Q: The target is the Clp R domain of the rice chloroplast chaperone ClpD2: AVVFSQREARGMGDETVAPHHLLLGLVAEDRSPLGFLASGVRVERAREACRAAVGKEGLAQAPVGLATDVPFSGASKRVFEAAVEFSRNMGCNFISPEHIALGLFNLNDPTTNNVLKSLGVDSSQLAKQALTRVQGE

The starting design is this 77-residue minibinder: QSLPMRRFLEVKEAYKNGEMEKVVKKYSMKEVRAVIKLAQKELGEKPKKDRPAAVDFFLEVQTVGRKVLREKEAAAQ

In silico complex, binder last:
């Protein structure tokens, strides 16, 4: 998620990694047949939704080149703090993409919520899927 | 202490001094990857009182470590 979110922020020409860039990173990272926590949403659609949500419809993907990494916003840092809390509460000793997703949905970020709504997915259902994957049900 | 753990402790000291990139640039690619993995593990083990600072450290290790790896890969071309 960290790598992909920084690339997505750079691709949009942004100077910080916001929670909606973390969303894009999670979408890009979930390569399973039931990708993005079983919704089937692909990163291409998610990028379009993000651009629309922030008033950048039609923006071409900016060249990403070799990394000069984009700093994380305070809101994005809070996502990681929440992910640590979820990981500990579930008895894990490391942070998985599922824990980051739970932290992101817990933040209740307005832009992220608008993106999810435009994609036709429900964050509560995505959270249930993340819990299922971590708990092995 | 294992060599990867000794490098990790050096990275912690470098972070305090604002010298992480300078220090990490001297490591091999294998050592940089090991430091990144150790930072991820340590973040997951931190108690609640230390988590904000641990997130900052983790993100800097990820950012600097990946920058150094990409630079070393480019130089090997």
């Amino acid at each position: 998620a960290v790598v992909f979110s920084q690339r997505e922020a750079r691709g949009m020409g942004d100077e910080t990694v916001a929670p909606h860039h973390l969303l894009l990173g999670l979408v890009a990272e979930d390569r399973s047949p039931l990708g993005f926590l079983a919704s089937g949403v692909r990163v291409e659609r998610a990028r379009e939704a993000c651009r629309a949500a922030v008033g950048k419809e039609g923006l071409a993907q900016a060249p990403v080149g070799l990394a000069t990494d984009v700093p994380f916003s305070g809101a994005s840092k809070r996502v990681f703090e929440a992910a640590v809390e979820f990981s500990r509460n579930m008895g894990c000793n490391f942070i998985s993409p599922e824990h980051i997703a739970l932290g992101l949905f817990n933040l209740n970020d307005p832009t992220t919520n608008n993106v999810l709504k435009s994609l036709g997915v429900d964050s509560s259902q995505l959270a249930k899927q993340a819990l299922t994957r971590v708990q092995g049900e | 202490q294992s060599l990867p753990m000794r490098r990790f402790l050096e990275v912690k000291e470098a972070y305090k001094n604002g010298e992480m990139e300078k220090v990490v640039k001297k490591y091999s690619m294998k050592e940089v990857r090991a430091v990144i993995k150790l930072a991820q593990k340590e973040l997951g083990e931190k108690p609640k009182k230390d988590r904000p600072a641990a997130v900052d450290f983790f993100l800097e290790v990820q950012t600097v470590g990946r920058k150094v790896l990409r630079e070393k890969e480019a130089a090997a071309q």

Where do they meet?

A: Binder helices 3 and 4 cover a hydrophobic surface around target F72, F80 and V84, bordered by charged K77, E81, E85 and R88 and a loop containing N93, F94 and I95. All structures and binding effects here are computed, not measured in a laboratory.

Q: The first step mutates the binder's helix 4, T63→K. What happens?

A: It is predicted to diminish binding. Binder T63 hydrogen-bonds to target Q6, whereas the lysine variant has no reliable placement. Lysine may be too long to keep that bond.

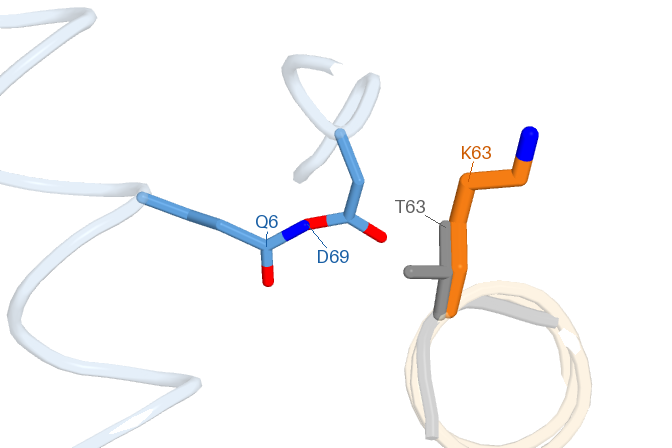
T63→K near target Q6 and D69, with the old side chain gray, the new one orange and target residues blue. Here and below, any dashes link polar atoms that lie close in one sampled model; only those that persist from model to model count as bonds in the text.

Q: And L43→K, in helix 3?

A: Affinity is expected to be reduced. The leucine rests against target V84. Lysine's contacts are uncertain, but a charge probably suits that nonpolar neighbor poorly.

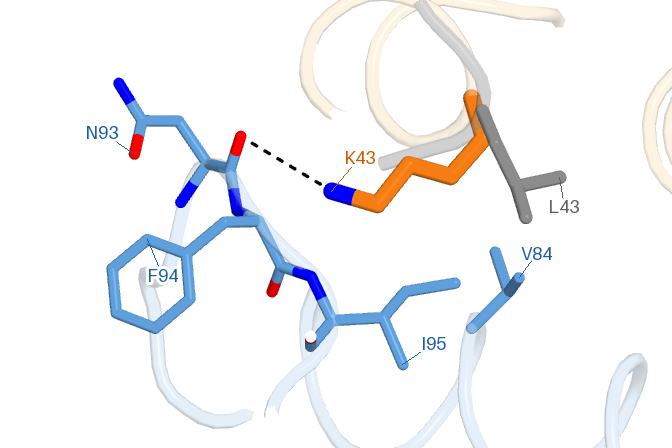
L43→K with target V84, N93, F94 and I95.

Q: What about R51→D with A74→R, both in helix 4?

A: The pair is predicted to diminish binding. Binder R51 lies against target V84 and forms a salt bridge with E85, while binder A74 has no steady partner. The variant's placement is unclear. Aspartate could repel E85, though the two mutations' effects cannot be separated.

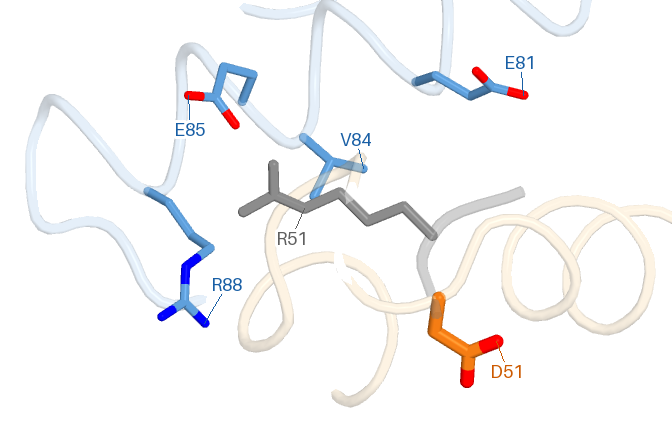
R51→D with target E81, V84, E85 and R88.

Q: How does D56→W fare in the same helix?

A: It is expected to reduce affinity sharply. Binder D56 forms a salt bridge with target K77, which a bulky, neutral tryptophan cannot do. Losing that charge pair may be why no dependable complex emerges.

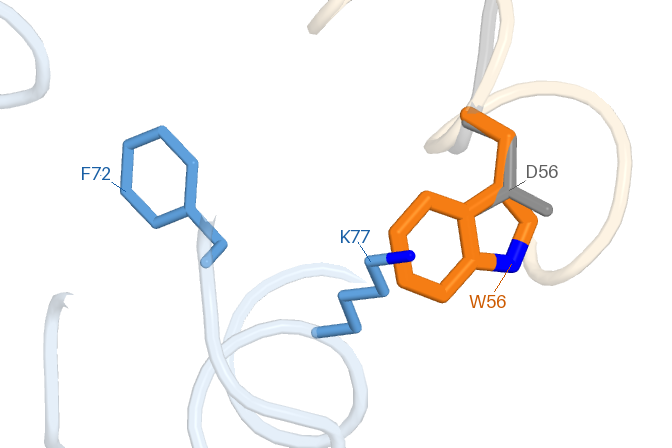
D56→W beside target F72 and K77.

Q: Staying in helix 4, what of L59→G with R66→K?

A: This step is predicted to diminish binding greatly. Binder L59 sits against target F72 and F80, and binder R66 against target V3. The new contacts are unresolved. Glycine removes a hydrophobic side chain and can loosen a helix, a plausible cause, although the lysine may contribute.

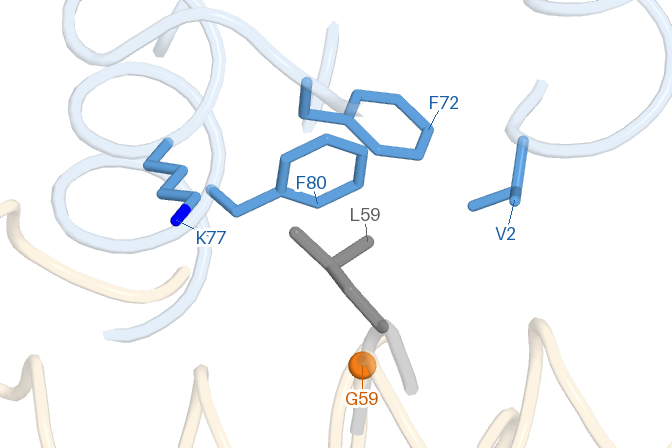
L59→G with target V2, F72, K77 and F80.

Q: And nearby V55→E?

A: Affinity is expected to be much reduced, so the starting design remains the current lead. The valine nestles among target K77, F80 and E81. The variant cannot be placed with confidence, but glutamate would presumably bring negative charge next to an aromatic ring and another acid.

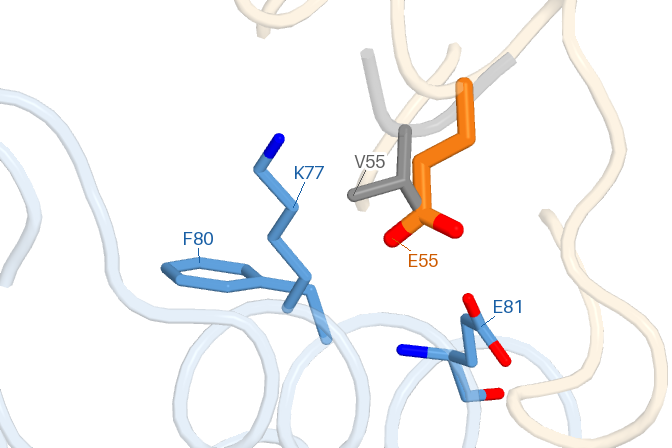
V55→E among target K77, F80 and E81.

Q: What do Q40→N and K41→I do in helix 3?

A: They are predicted to boost binding greatly, and both enter the current lead. Binder N40 keeps glutamine's hydrogen bond to the backbone of target I95 and also presses against that residue. Binder I41, like the lysine, only grazes target N93. Elsewhere, binder E45 gains a hydrogen bond to N93, and binder R70 meets target L66. The shorter amide may seat the loop more snugly, but neither mutation can be credited alone.

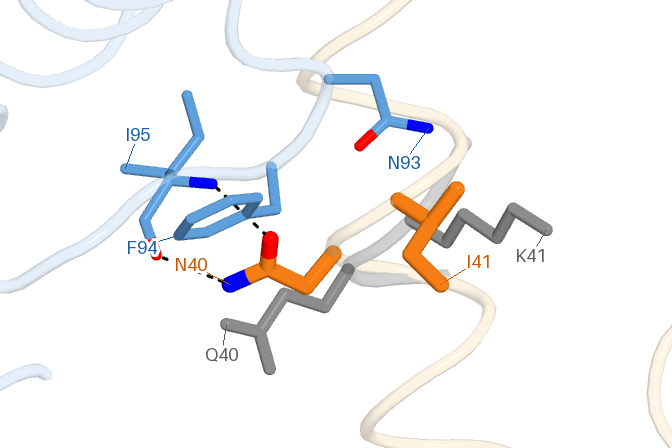
Q40→N and K41→I beside target N93, F94 and I95.

Q: What follows from P52→N with Q62→T, in helix 4?

A: They are expected to reduce affinity, and neither is kept. Binder position 52 still brushes target E81, and position 62 still contacts target V2. Binder K46 gains a backbone hydrogen bond with target R88, but binder E45 loses its bond to target N93, and binder F58 loses contact with V2. The cost may therefore be indirect.

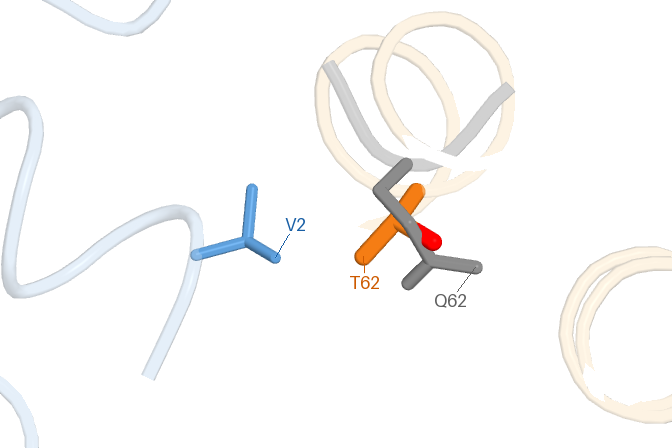
Q62→T beside target V2.

Q: How about E45→T in helix 3 with A74→W in helix 4?

A: This pair is expected to enhance affinity and joins the current lead. Binder T45 retains the backbone hydrogen bond with target R88 but gives up glutamate's bond to N93. Binder A74 skims target L66, whereas W74 has no consistent contact. These contacts do not explain the gain.

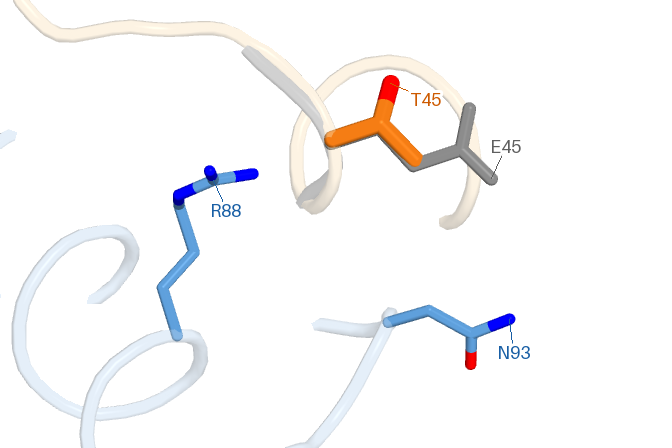
E45→T with target R88 and N93.

Q: And N40→L together with R51→N?

A: Binding is predicted to be strongly diminished, with no trustworthy arrangement of the complex. Leucine's side chain cannot replace binder N40's hydrogen bond to the target I95 backbone, and asparagine cannot replace binder R51's salt bridge with target E85. Either loss, or both, could be responsible.

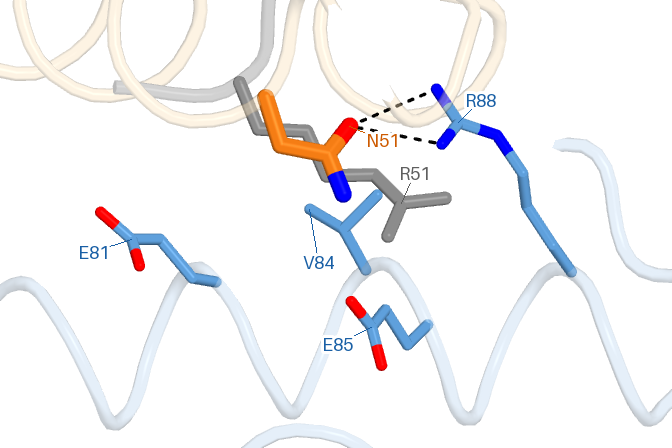
R51→N with target E81, V84, E85 and R88.

Q: What if T45→E comes with L59→Q?

A: That step is expected to reduce affinity substantially. Binder T45 makes a backbone bond with target R88, and binder L59 lies against target V2, F72 and F80. The variant's contacts are uncertain. Earlier leads accommodate glutamate at 45, so suspicion falls on polar glutamine in a hydrophobic patch, though this step does not isolate it.

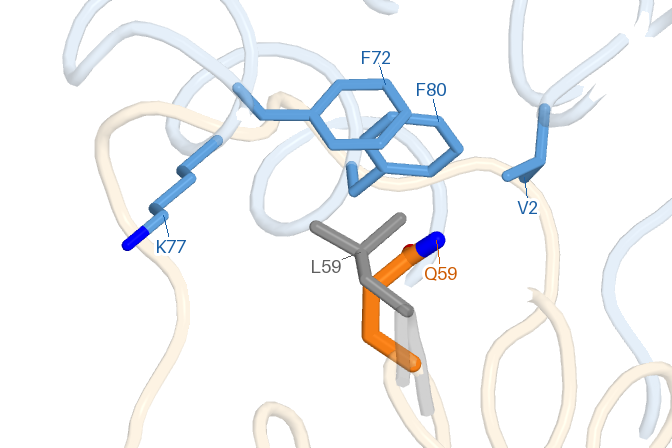
L59→Q with target V2, F72, K77 and F80.

Q: What does G44→V do in helix 3?

A: It is predicted to boost binding and is carried forward. The glycine makes only glancing contacts, while valine fits against target R88, N93 and F94 and forms a backbone hydrogen bond with R88, as binder T45 loses its own. Binder R51 also gains contact with target E81, and binder F58 with target I95. Valine seems to fill spare room beside the loop.

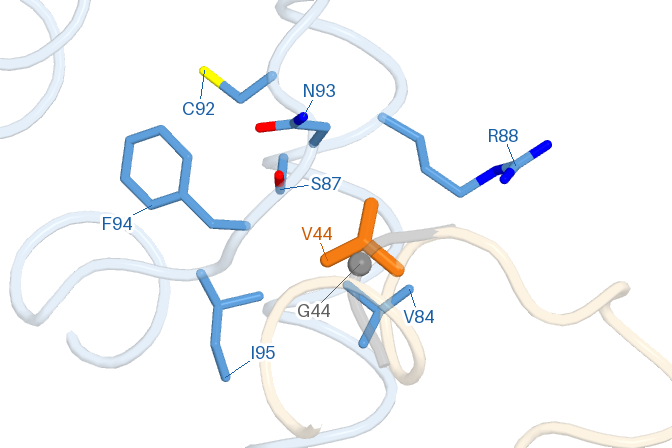
G44→V among target residues including R88, N93, F94 and I95.

Q: And V44→N with Q62→W?

A: Together they are expected to reduce affinity markedly, so the current lead stands. Binder N44 keeps the backbone bond with target R88, lies along the loop and adds a hydrogen bond to S87. Binder W62 still meets target V2. However, binder L43 and F58 lose target I95, and binder R51 loses target E81. The extra bond may not repay the lost packing, and either mutation could be to blame.

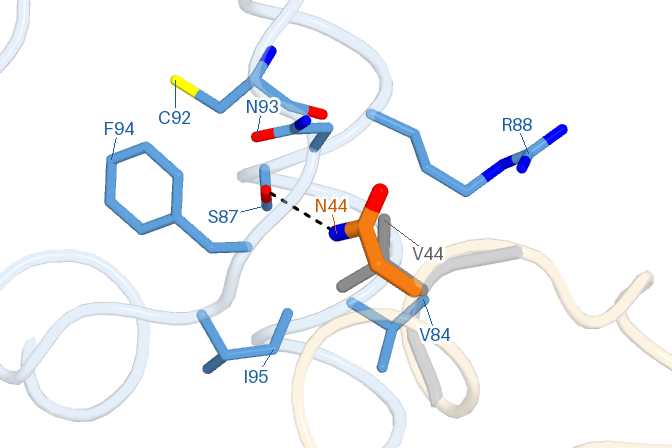
V44→N among target residues including S87, R88, N93 and F94.

Q: What about Y27→F, in a binder loop?

A: Predicted binding is about the same, and the current lead keeps tyrosine. Neither ring steadily touches the target, so removing the hydroxyl probably matters little to the interface.

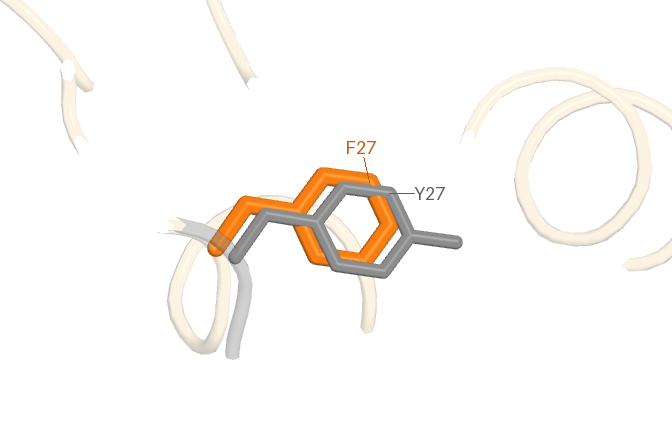
Y27→F, with no target residue close enough to draw.

Q: And T45→W, back in helix 3?

A: It is expected to leave affinity essentially unchanged, so threonine stays. Both side chains merely brush target R88, suggesting that the larger one finds nothing more to grip.

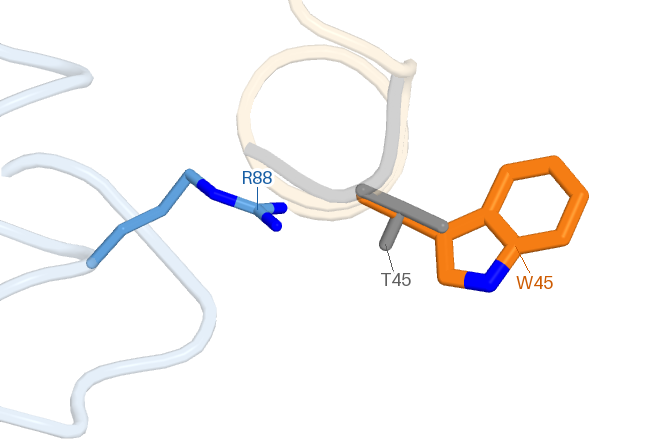
T45→W beside target R88.

Q: How does V55→H fare in helix 4?

A: It is predicted to diminish binding severely. Valine's fit against target K77, F80 and E81 gives way to a complex with no reliable placement. Histidine, like glutamate earlier, is larger and more polar, which suggests this spot needs a compact hydrophobic residue.

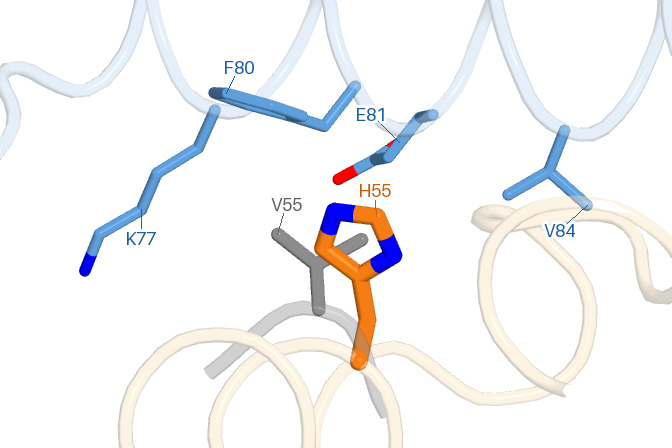
V55→H with target K77, F80, E81 and V84.

Q: Which design comes out best overall?

A: The one carrying Q40→N, K41→I, G44→V, E45→T and A74→W, which together are predicted to boost binding greatly over the start: QSLPMRRFLEVKEAYKNGEMEKVVKKYSMKEVRAVIKLANIELVTKPKKDRPAAVDFFLEVQTVGRKVLREKEWAAQ

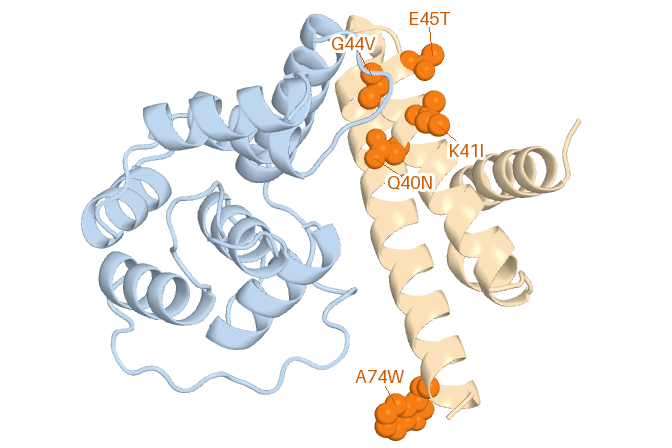
The final complex, with the target pale blue, the binder pale orange and side chains that differ from the start as orange spheres.

Q: What does this target want from a binder?

A: The predictions favor a hydrophobic center: compact V55 and nonpolar L59 on the binder against target F80 and its neighbors, with binder L43 on target V84 and I95, and binder F58 on target F80 and I95. Around it they favor complementary charges, pairing binder D56 with target K77 and, less certainly, binder R51 with target E85.

At the target loop, the preferred binder has a short amide at 40 bonding to the I95 backbone and a valine at 44 against N93 and F94. The evidence for N40 is shared with I41, as that for T45 is with W74.

The predictions argue against charged or polar residues in the hydrophobic center, glycine at binder position 59, and removing either salt bridge. They also suggest that an added hydrogen bond is a poor trade when neighboring packing is lost.